Nanobody replacements against a DOD-type homing endonuclease domain-containing protein

The target was a DOD-type homing endonuclease domain-containing protein from Bacteria candidate phyla.

Target sequence: MTKAYLLGLIHDATKRKTTYRIAQKNADFLKFVSVQMKLLGIKSWIYKEGKSRNVWILEFSRKFLDGTKIVNKQDKIDYLRGYFDAEGGIAKLPSVRFYLYYCQKNKQELVQLKSYLQHLGISCGVIHNPSWKRDPNFWRFYIATKSHANFARTIGSLHPDKWPLLRMKI

Starting nanobody, numbered sequentially along the chain: QVQLVETGGGLVQPGGSLKLSCAASGSTSSIFAMGWYRQAPGKQRELVATMYSSGSTTSEDSVKGRFTISRDNAKNTVYLQMNSLKPEDTAVYYCNAYYPGSTPTDYWGQGTQVTVSS

Predicted starting complex, target first:
């Protein structure tokens, strides 16, 4: 895990005055992230939010990511991996094909992600809004089926709910 | 480096039971998760169950209530207890160990054949 991964991951974070808050149902992922952050010299803390037992929070100072840039090929890979763990998805239904996607409210961010993926040789579908009438600010693109194995091998996931499903494509 | 050795496959009748073992050796302290996958002839590889370093587990719906993943930390071994076996469970079963880092890295065992037939 790198700072470039964290830059991708914070797209799922709440931005407070001085901190980022990452909310997850799976405490195991946040515990893993916290250990990896300590190896990077980044202090963090984990707690349950309110009376709810279904939501865990990892919180850390925004200063640790100040000045972090996406520069080289490996930074782009790490950023795409973190972004996938934040805003990506895997759909597998009994009657539906296995598919991978990125989604975001901001279409321009998806344009950038798609550009990074294509430069890595990963083919993507067109950016679209599948629910325009319900949510005009919901954008998505799929990873092309022919690129699923390349995506799983090159980008992958550190998220416990996603990586086991990705390994089926290798 | 990590090496995975699977044992416990074989031929059983429908309704029977088997216990698969996956012994991990080498640099095992960095393992984030270990899992069982299966692949039947002409089918895609299928996730069966996962054991995380925390002790948390997940299972696919098709095997819930019949298959149980467990571990023995002293032996660096994970197990798959398979009960109420059906002909559709016939497959090669693979163990996987996952190392998250800057690049996703995993290790696979050789596979062990499970055949459910009368």
């Amino acid at each position: 895990m790198t700072k470039a991964y964290l830059l991708g991951l914070i797209h799922d974070a709440t931005k407070r005055k001085t901190t980022y808050r990452i909310a997850q149902k799976n405490a195991d992922f946040l515990k893993f992230v916290s250990v990896q952050m300590k190896l990077l010299g980044i202090k963090s803390w984990i707690y349950k939010e309110g009376k709810s037992r279904n939501v865990w929070i990892l919180e850390f100072s925004r200063k640790f990511l100040d000045g972090t840039k996406i520069v080289n090929k490996q930074d782009k890979i790490d950023y795409l991996r973190g972004y996938f763990d934040a805003e990506g998805g895997i759909a597998k239904l009994p009657s539906v094909r296995f598919y991978l996607y990125y989604c975001q409210k901001n279409k321009q961010e998806l344009v950038q992600l798609k550009s990074y993926l294509q430069h890595l040789g990963i083919s993507c579908g067109v950016i679209h809004n599948p629910s325009w009438k319900r949510d005009p600010n919901f954008w998505r693109f799929y990873i092309a089926t022919k690129s699923h194995a390349n995506f799983a091998r090159t980008i992958g996931s550190l998220h416990p709910d996603k990586w086991p499903l990705l390994r089926m494509k290798i | 480096q990590v090496q995975l050795v699977e044992t416990g496959g074989g031929l059983v009748q429908p309704g029977g039971s088997l216990k698969l073992s996956c012994a991990a050796s080498g640099s095992t302290s960095s393992i984030f998760a270990m899992g069982w996958y299966r692949q039947a002839p002409g089918k895609q590889r299928e996730l069966v169950a996962t054991m995380y370093s925390s002790g948390s587990t997940t299972s696919e719906d098709s095997v819930k209530g019949r298959f149980t993943i467990s571990r023995d930390n002293a032996k660096n071994t994970v197990y798959l207890q398979m009960n109420s076996l059906k002909p559709e469970d016939t497959a090669v079963y693979y163990c996987n160990a996952y190392y998250p880092g800057s690049t996703p890295t995993d290790y696979w065992g050789q596979g062990t054949q499970v055949t459910v037939s009368s």

All structures and binding outcomes here were predicted by computer, and none was measured.

The first design combined S56R, Y98E and G101N, and its predicted binding was far weaker. No reliable pose emerged. In the parent sequence, binder S56 had grazed target D28, Y98 had packed on target W163 and hydrogen-bonded to the S157 backbone, and G101 had made a backbone hydrogen bond with target M1. Exchanging an aromatic ring for a charge beside a tryptophan was a plausible cause, though it was not tested alone.

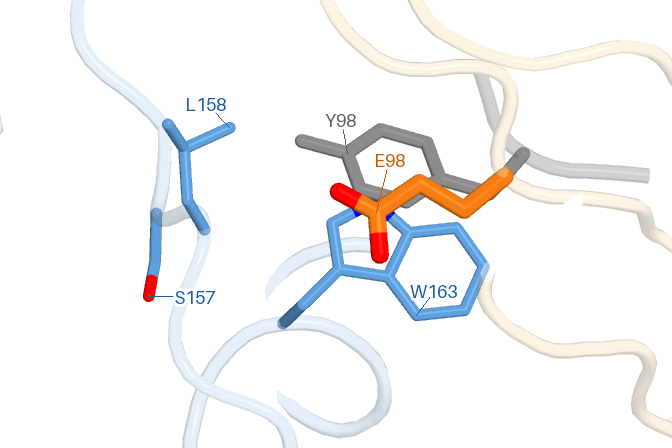
Y98E beside target S157, L158 and W163, with the old side chain gray, the new one orange and target residues blue. Throughout, dashed lines are the polar contacts of just the one model drawn; the text counts only contacts that most of the models share.

T50L, S56Y and Y98E together were expected to reduce affinity sharply, again without a dependable pose. Binder T50 and S56 had only brushed target P164 and D28. The recurrence of Y98E added to the suspicion that W163 needed the tyrosine, although the bulkier CDR2 residues could also have interfered.

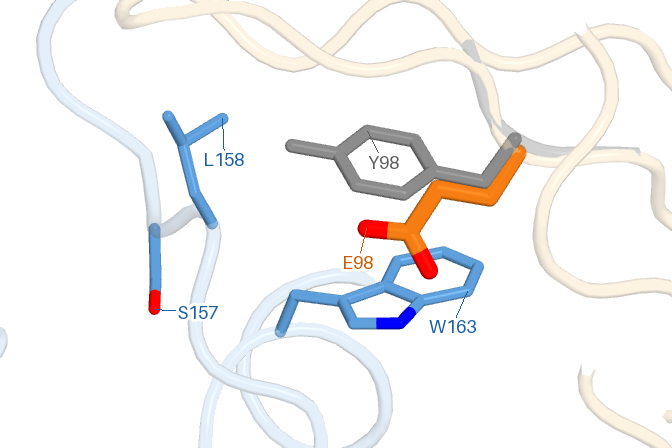
Y98E laid onto the earlier pose, near target S157, L158 and W163.

With S56G and S102R, predicted binding was weaker. The binder serines had made marginal contacts, S56 with target D28 and S102 with target M1 and R81. An arginine near R81 might have been repelled, but the model could not place this design with confidence.

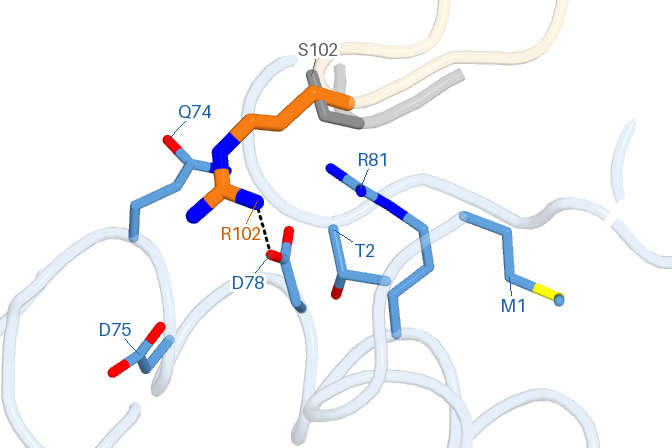
S102R near target M1, Q74, D78 and R81.

G101E on its own was predicted to be harmless, with no real gain. The glycine's backbone hydrogen bond with target M1 gave way to a faint touch, and binder N96 stopped packing on target W163. Position 101 apparently had room for a side chain, and neither lost contact seemed essential.

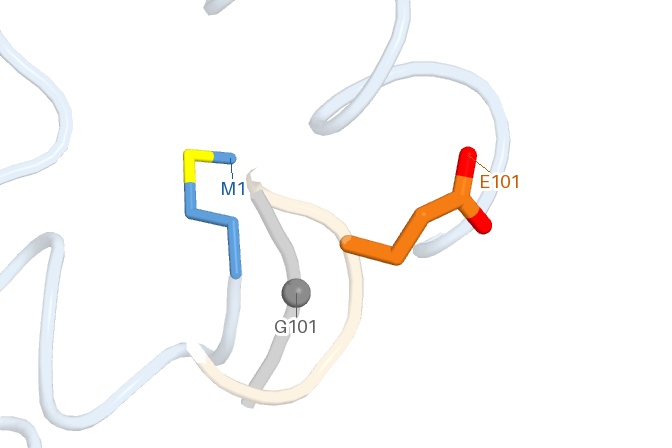
G101E next to target M1.

The pair Y98N and P100I was predicted to be very harmful and gave no trustworthy pose. It removed both the binder tyrosine that lay on target W163 and the proline that packed on target F32. Losing aromatic surface or loosening CDR3 could each have accounted for the result. The starting nanobody remained the parent sequence.

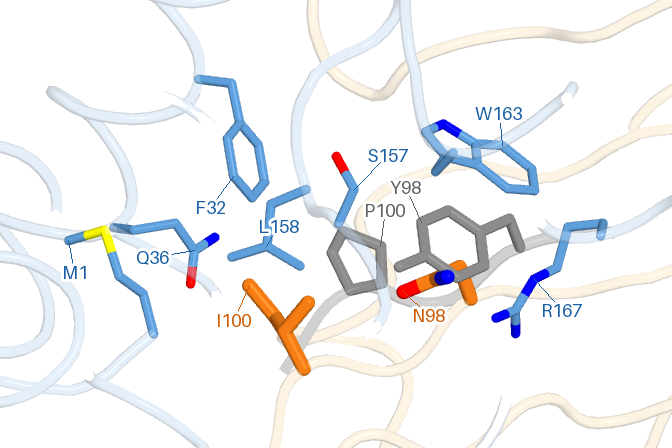
Y98N and P100I among target F32, S157, L158 and W163.

F32Y, A33G and T103R were expected to enhance affinity, and this design became the parent sequence. Binder residue 32 had packed only on the target's own F32. As tyrosine it also packed on W163 and hydrogen-bonded to the L158 backbone, a bond that a phenylalanine side chain cannot make. Binder G33 still just grazed W163, while R103 lightly touched target Q74 as well as R81.

Elsewhere, binder T50 and Y52 settled against W163 as N96 left it, and D106 added packing on target R167. The new hydroxyl and the room left by glycine may have improved the fit around W163, but the replacements were not separated.

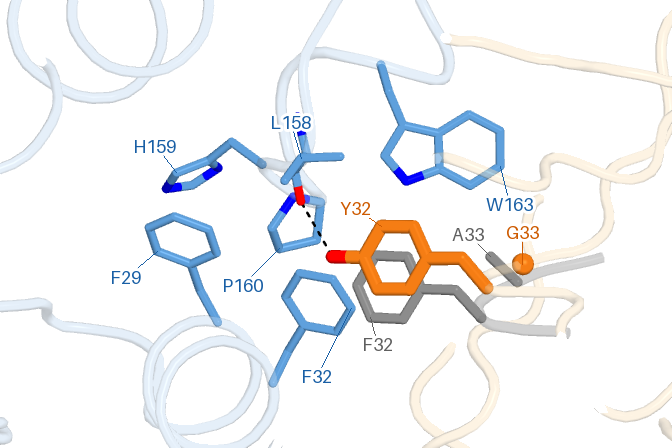
F32Y and A33G near target F32, L158, P160 and W163.

Predicted binding was stronger with S102P and R103I, and both were carried forward. Binder S102 had hydrogen-bonded through its backbone to target Q74, and P102 did so to both Q74 and R81. I103 made only glancing contacts, now extending to target I77, R153 and T154. Proline may have held the loop in a suitable shape, and removing a positive charge near R81 may also have helped.

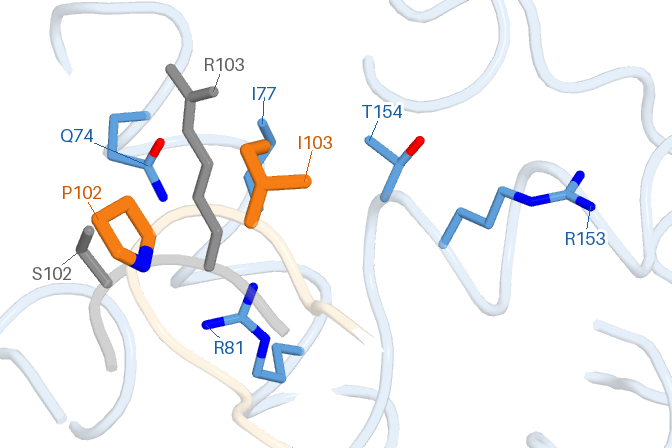
S102P and R103I facing target Q74, I77, R81, R153 and T154.

G33N, S54N and G101R were expected to reduce affinity greatly, and no convincing pose was found. In the parent sequence, binder G33 sat close to target W163, S54 packed on D28, and the G101 backbone hydrogen-bonded to R81. Crowding at 33 or charge repulsion at 101 were both possible explanations.

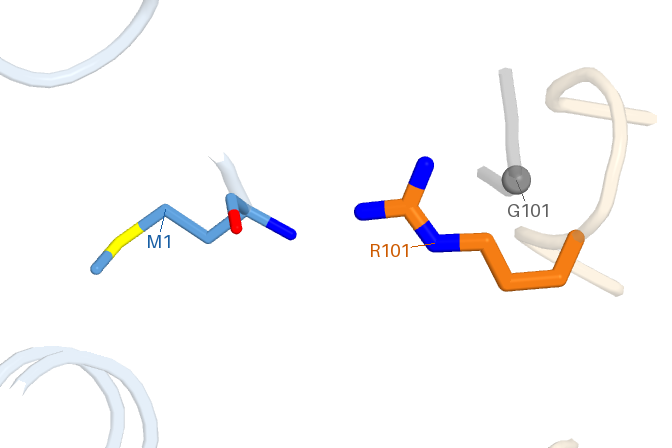
G101R laid onto the earlier pose, beside target M1.

A design carrying T50V and P102F had much weaker predicted binding. Binder V50 packed on target W163 and P164 just as threonine had. F102 packed on target T2 and Q74 but lacked the proline's backbone hydrogen bonds to Q74 and R81. Nearby, binder P100 moved from target L158 to F32 and G101 regained its bond with M1. This rearrangement of CDR3 made P102F the likelier cause.

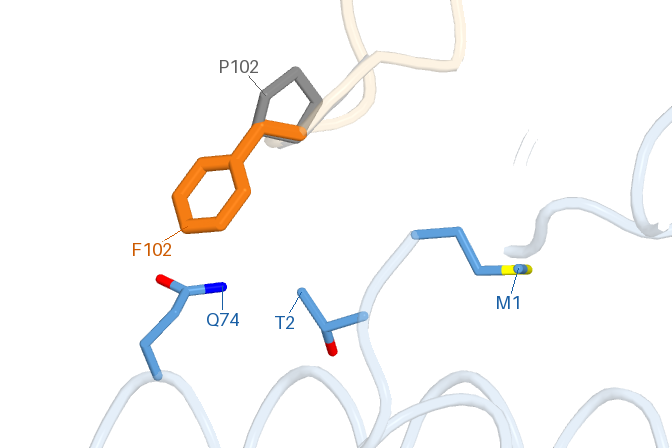
P102F near target M1, T2 and Q74, with the old binder laid onto the new pose.

Y32V, P104D and D106E were predicted to be strongly harmful. Binder V32 still packed on target F32 and L158 but lost W163 and the hydrogen bond to L158. P104 had packed on target R81, R153 and T154, whereas D104 kept only R153 and formed no salt bridge. E106 preserved the aspartate's packing on target R167 and I170 and its salt bridge with R167.

Binder Y52 switched its hydrogen bond from the target P160 backbone to L158, and P102 lost its bond to R81. The contacts therefore pointed toward the replacements at 32 and 104.

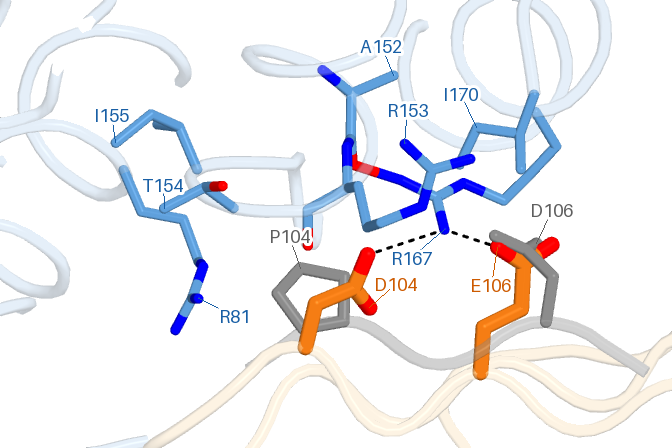
P104D and D106E near target R81, R153, T154, R167 and I170.

I103T alone left predicted binding about the same. The binder's light contacts at this position shrank to target R153, and P102 lost its hydrogen bond to R81. The earlier gain from S102P and R103I thus probably owed little to isoleucine itself or to that bond. The parent sequence kept I103.

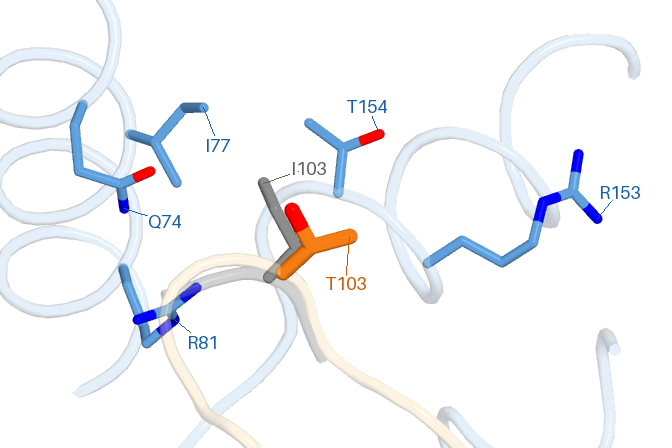
I103T near target Q74, I77, R81, R153 and T154.

The combination of G33N, Y52T and D106E was expected to reduce affinity severely, and the pose was uncertain. Binder Y52 had packed on target P160 and W163 and hydrogen-bonded to the P160 backbone, a reach that threonine was unlikely to match. Asparagine at 33 may have added crowding. D106E was less suspect, having previously kept the salt bridge with target R167.

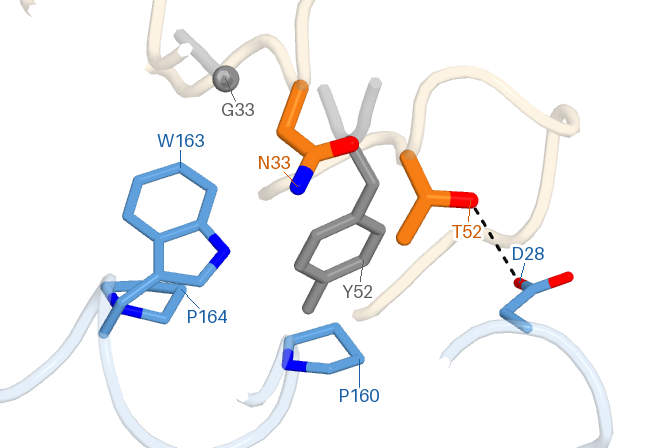
Y52T and G33N near target D28, P160, W163 and P164.

Y32F and G33A, which restored the starting CDR1, made predicted binding far weaker and left no secure pose. They removed the binder hydroxyl that bonded to target L158 and put a methyl group back near W163. This supported Y32 and G33 as a pair without showing which mattered more. Since the starting design had accommodated both old residues, their effect seemed to depend on the changed CDR3.

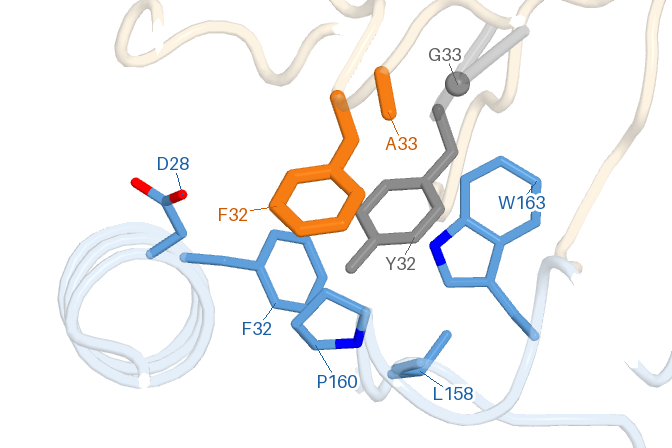
Y32F and G33A near target F32, L158, P160 and W163.

The single replacement G101L was expected to enhance affinity greatly and was taken into the parent sequence. Binder G101 had offered a backbone hydrogen bond to target R81, whereas leucine packed on M1, R81 and L158. Methionine, leucine and the aliphatic part of arginine all suit a nonpolar neighbor, so the gain probably came from covering that surface. This fitted the lack of benefit from glutamate in an earlier background. Binder R45 lost a hydrogen bond to the target I170 backbone, a cost that was apparently outweighed.

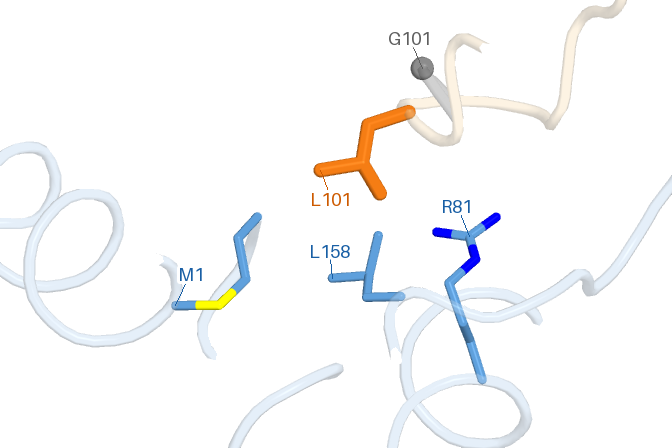
G101L among target M1, R81 and L158.

Predicted binding was much weaker with Y98I and P104E. Binder Y98 had packed on target W163 and R167 and bonded to the S157 backbone, while I98 only packed on W163 and P164. E104 made no stable contact where proline had lain on target R153, T154 and I155. The pose shifted, with binder Y32 losing its packing on L158 and W163, and T50 also leaving W163. Either replacement could have triggered the movement.

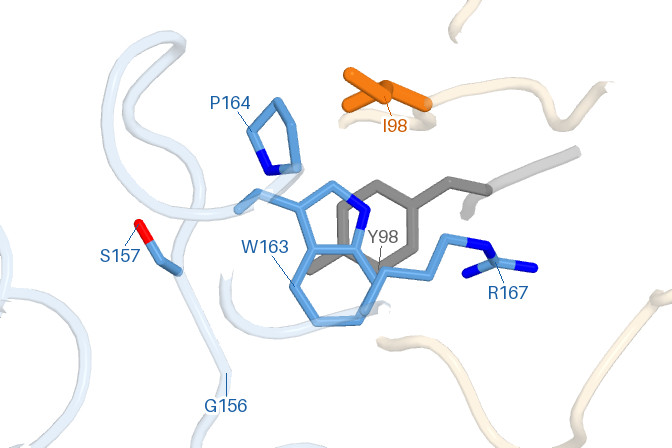
Y98I near target S157, W163, P164 and R167.

S54F with S56V was predicted to be harmless but no improvement, so the parent sequence kept both serines. Binder residue 54 moved its packing from target D28 to F32, and residue 56 exchanged a hydrogen bond to D28 for packing on it. Binder L101 also lost its packing on target M1. The gains and losses may have balanced, or this edge of the interface may have contributed little.

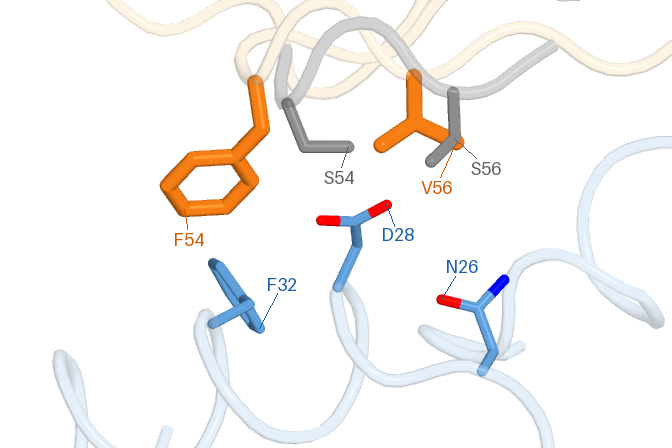
S54F and S56V near target N26, D28 and F32.

G33F and P104V were predicted to be highly harmful, with no reliable pose. Phenylalanine may not have fitted where binder G33 approached target W163. Valine, though nonpolar, lacked the backbone constraint of the proline that had packed on target R153, T154 and I155. Their separate effects remained unknown.

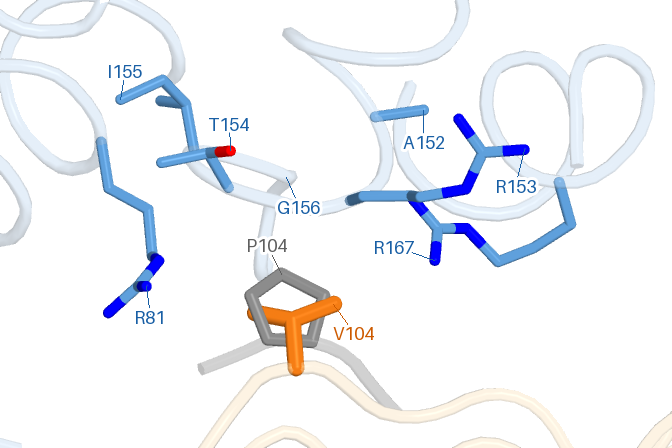
P104V laid onto the earlier pose, near target R81, R153, T154 and I155.

The best design overall carried F32Y, A33G, G101L, S102P and T103I. Its predicted binding was far stronger than that of the start, and its interface was modelled with confidence.

Final sequence: QVQLVETGGGLVQPGGSLKLSCAASGSTSSIYGMGWYRQAPGKQRELVATMYSSGSTTSEDSVKGRFTISRDNAKNTVYLQMNSLKPEDTAVYYCNAYYPLPIPTDYWGQGTQVTVSS

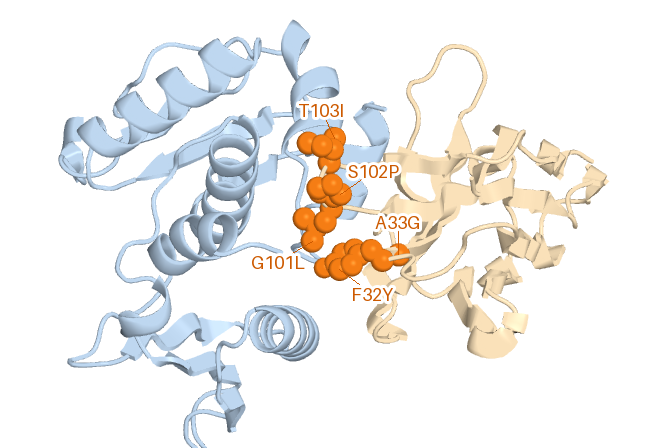
The final complex, with the target pale blue, the binder pale orange and side chains that differ from the start as orange spheres.

The predictions favored a binder that surrounded target L158 and W163 with tyrosines at 32 and 98, each packing on W163 and hydrogen-bonding to nearby target backbone. Glycine at 33, T50 against W163 and P164, and Y52 on P160 completed that patch. The clearest single preference was leucine at 101, covering target M1, R81 and L158. Prolines at 100, 102 and 104 were retained, with P102 bonding through its backbone to target Q74 and R81.

An acidic side chain at binder 106 paired with target R167. The framework residues Y37, L47 and W108 covered the target stretch from P164 to M168, though they were never varied. Binder positions 54, 56 and 103 tolerated the polar and nonpolar alternatives seen in the neutral designs.

The predictions argued against replacing the tyrosines at 32, 52 or 98, enlarging residue 33, exchanging the CDR3 prolines, or placing arginine at 101 or 102 or an acid at 104. These warnings came from combined replacements, so each was less certain than the predicted benefit of L101.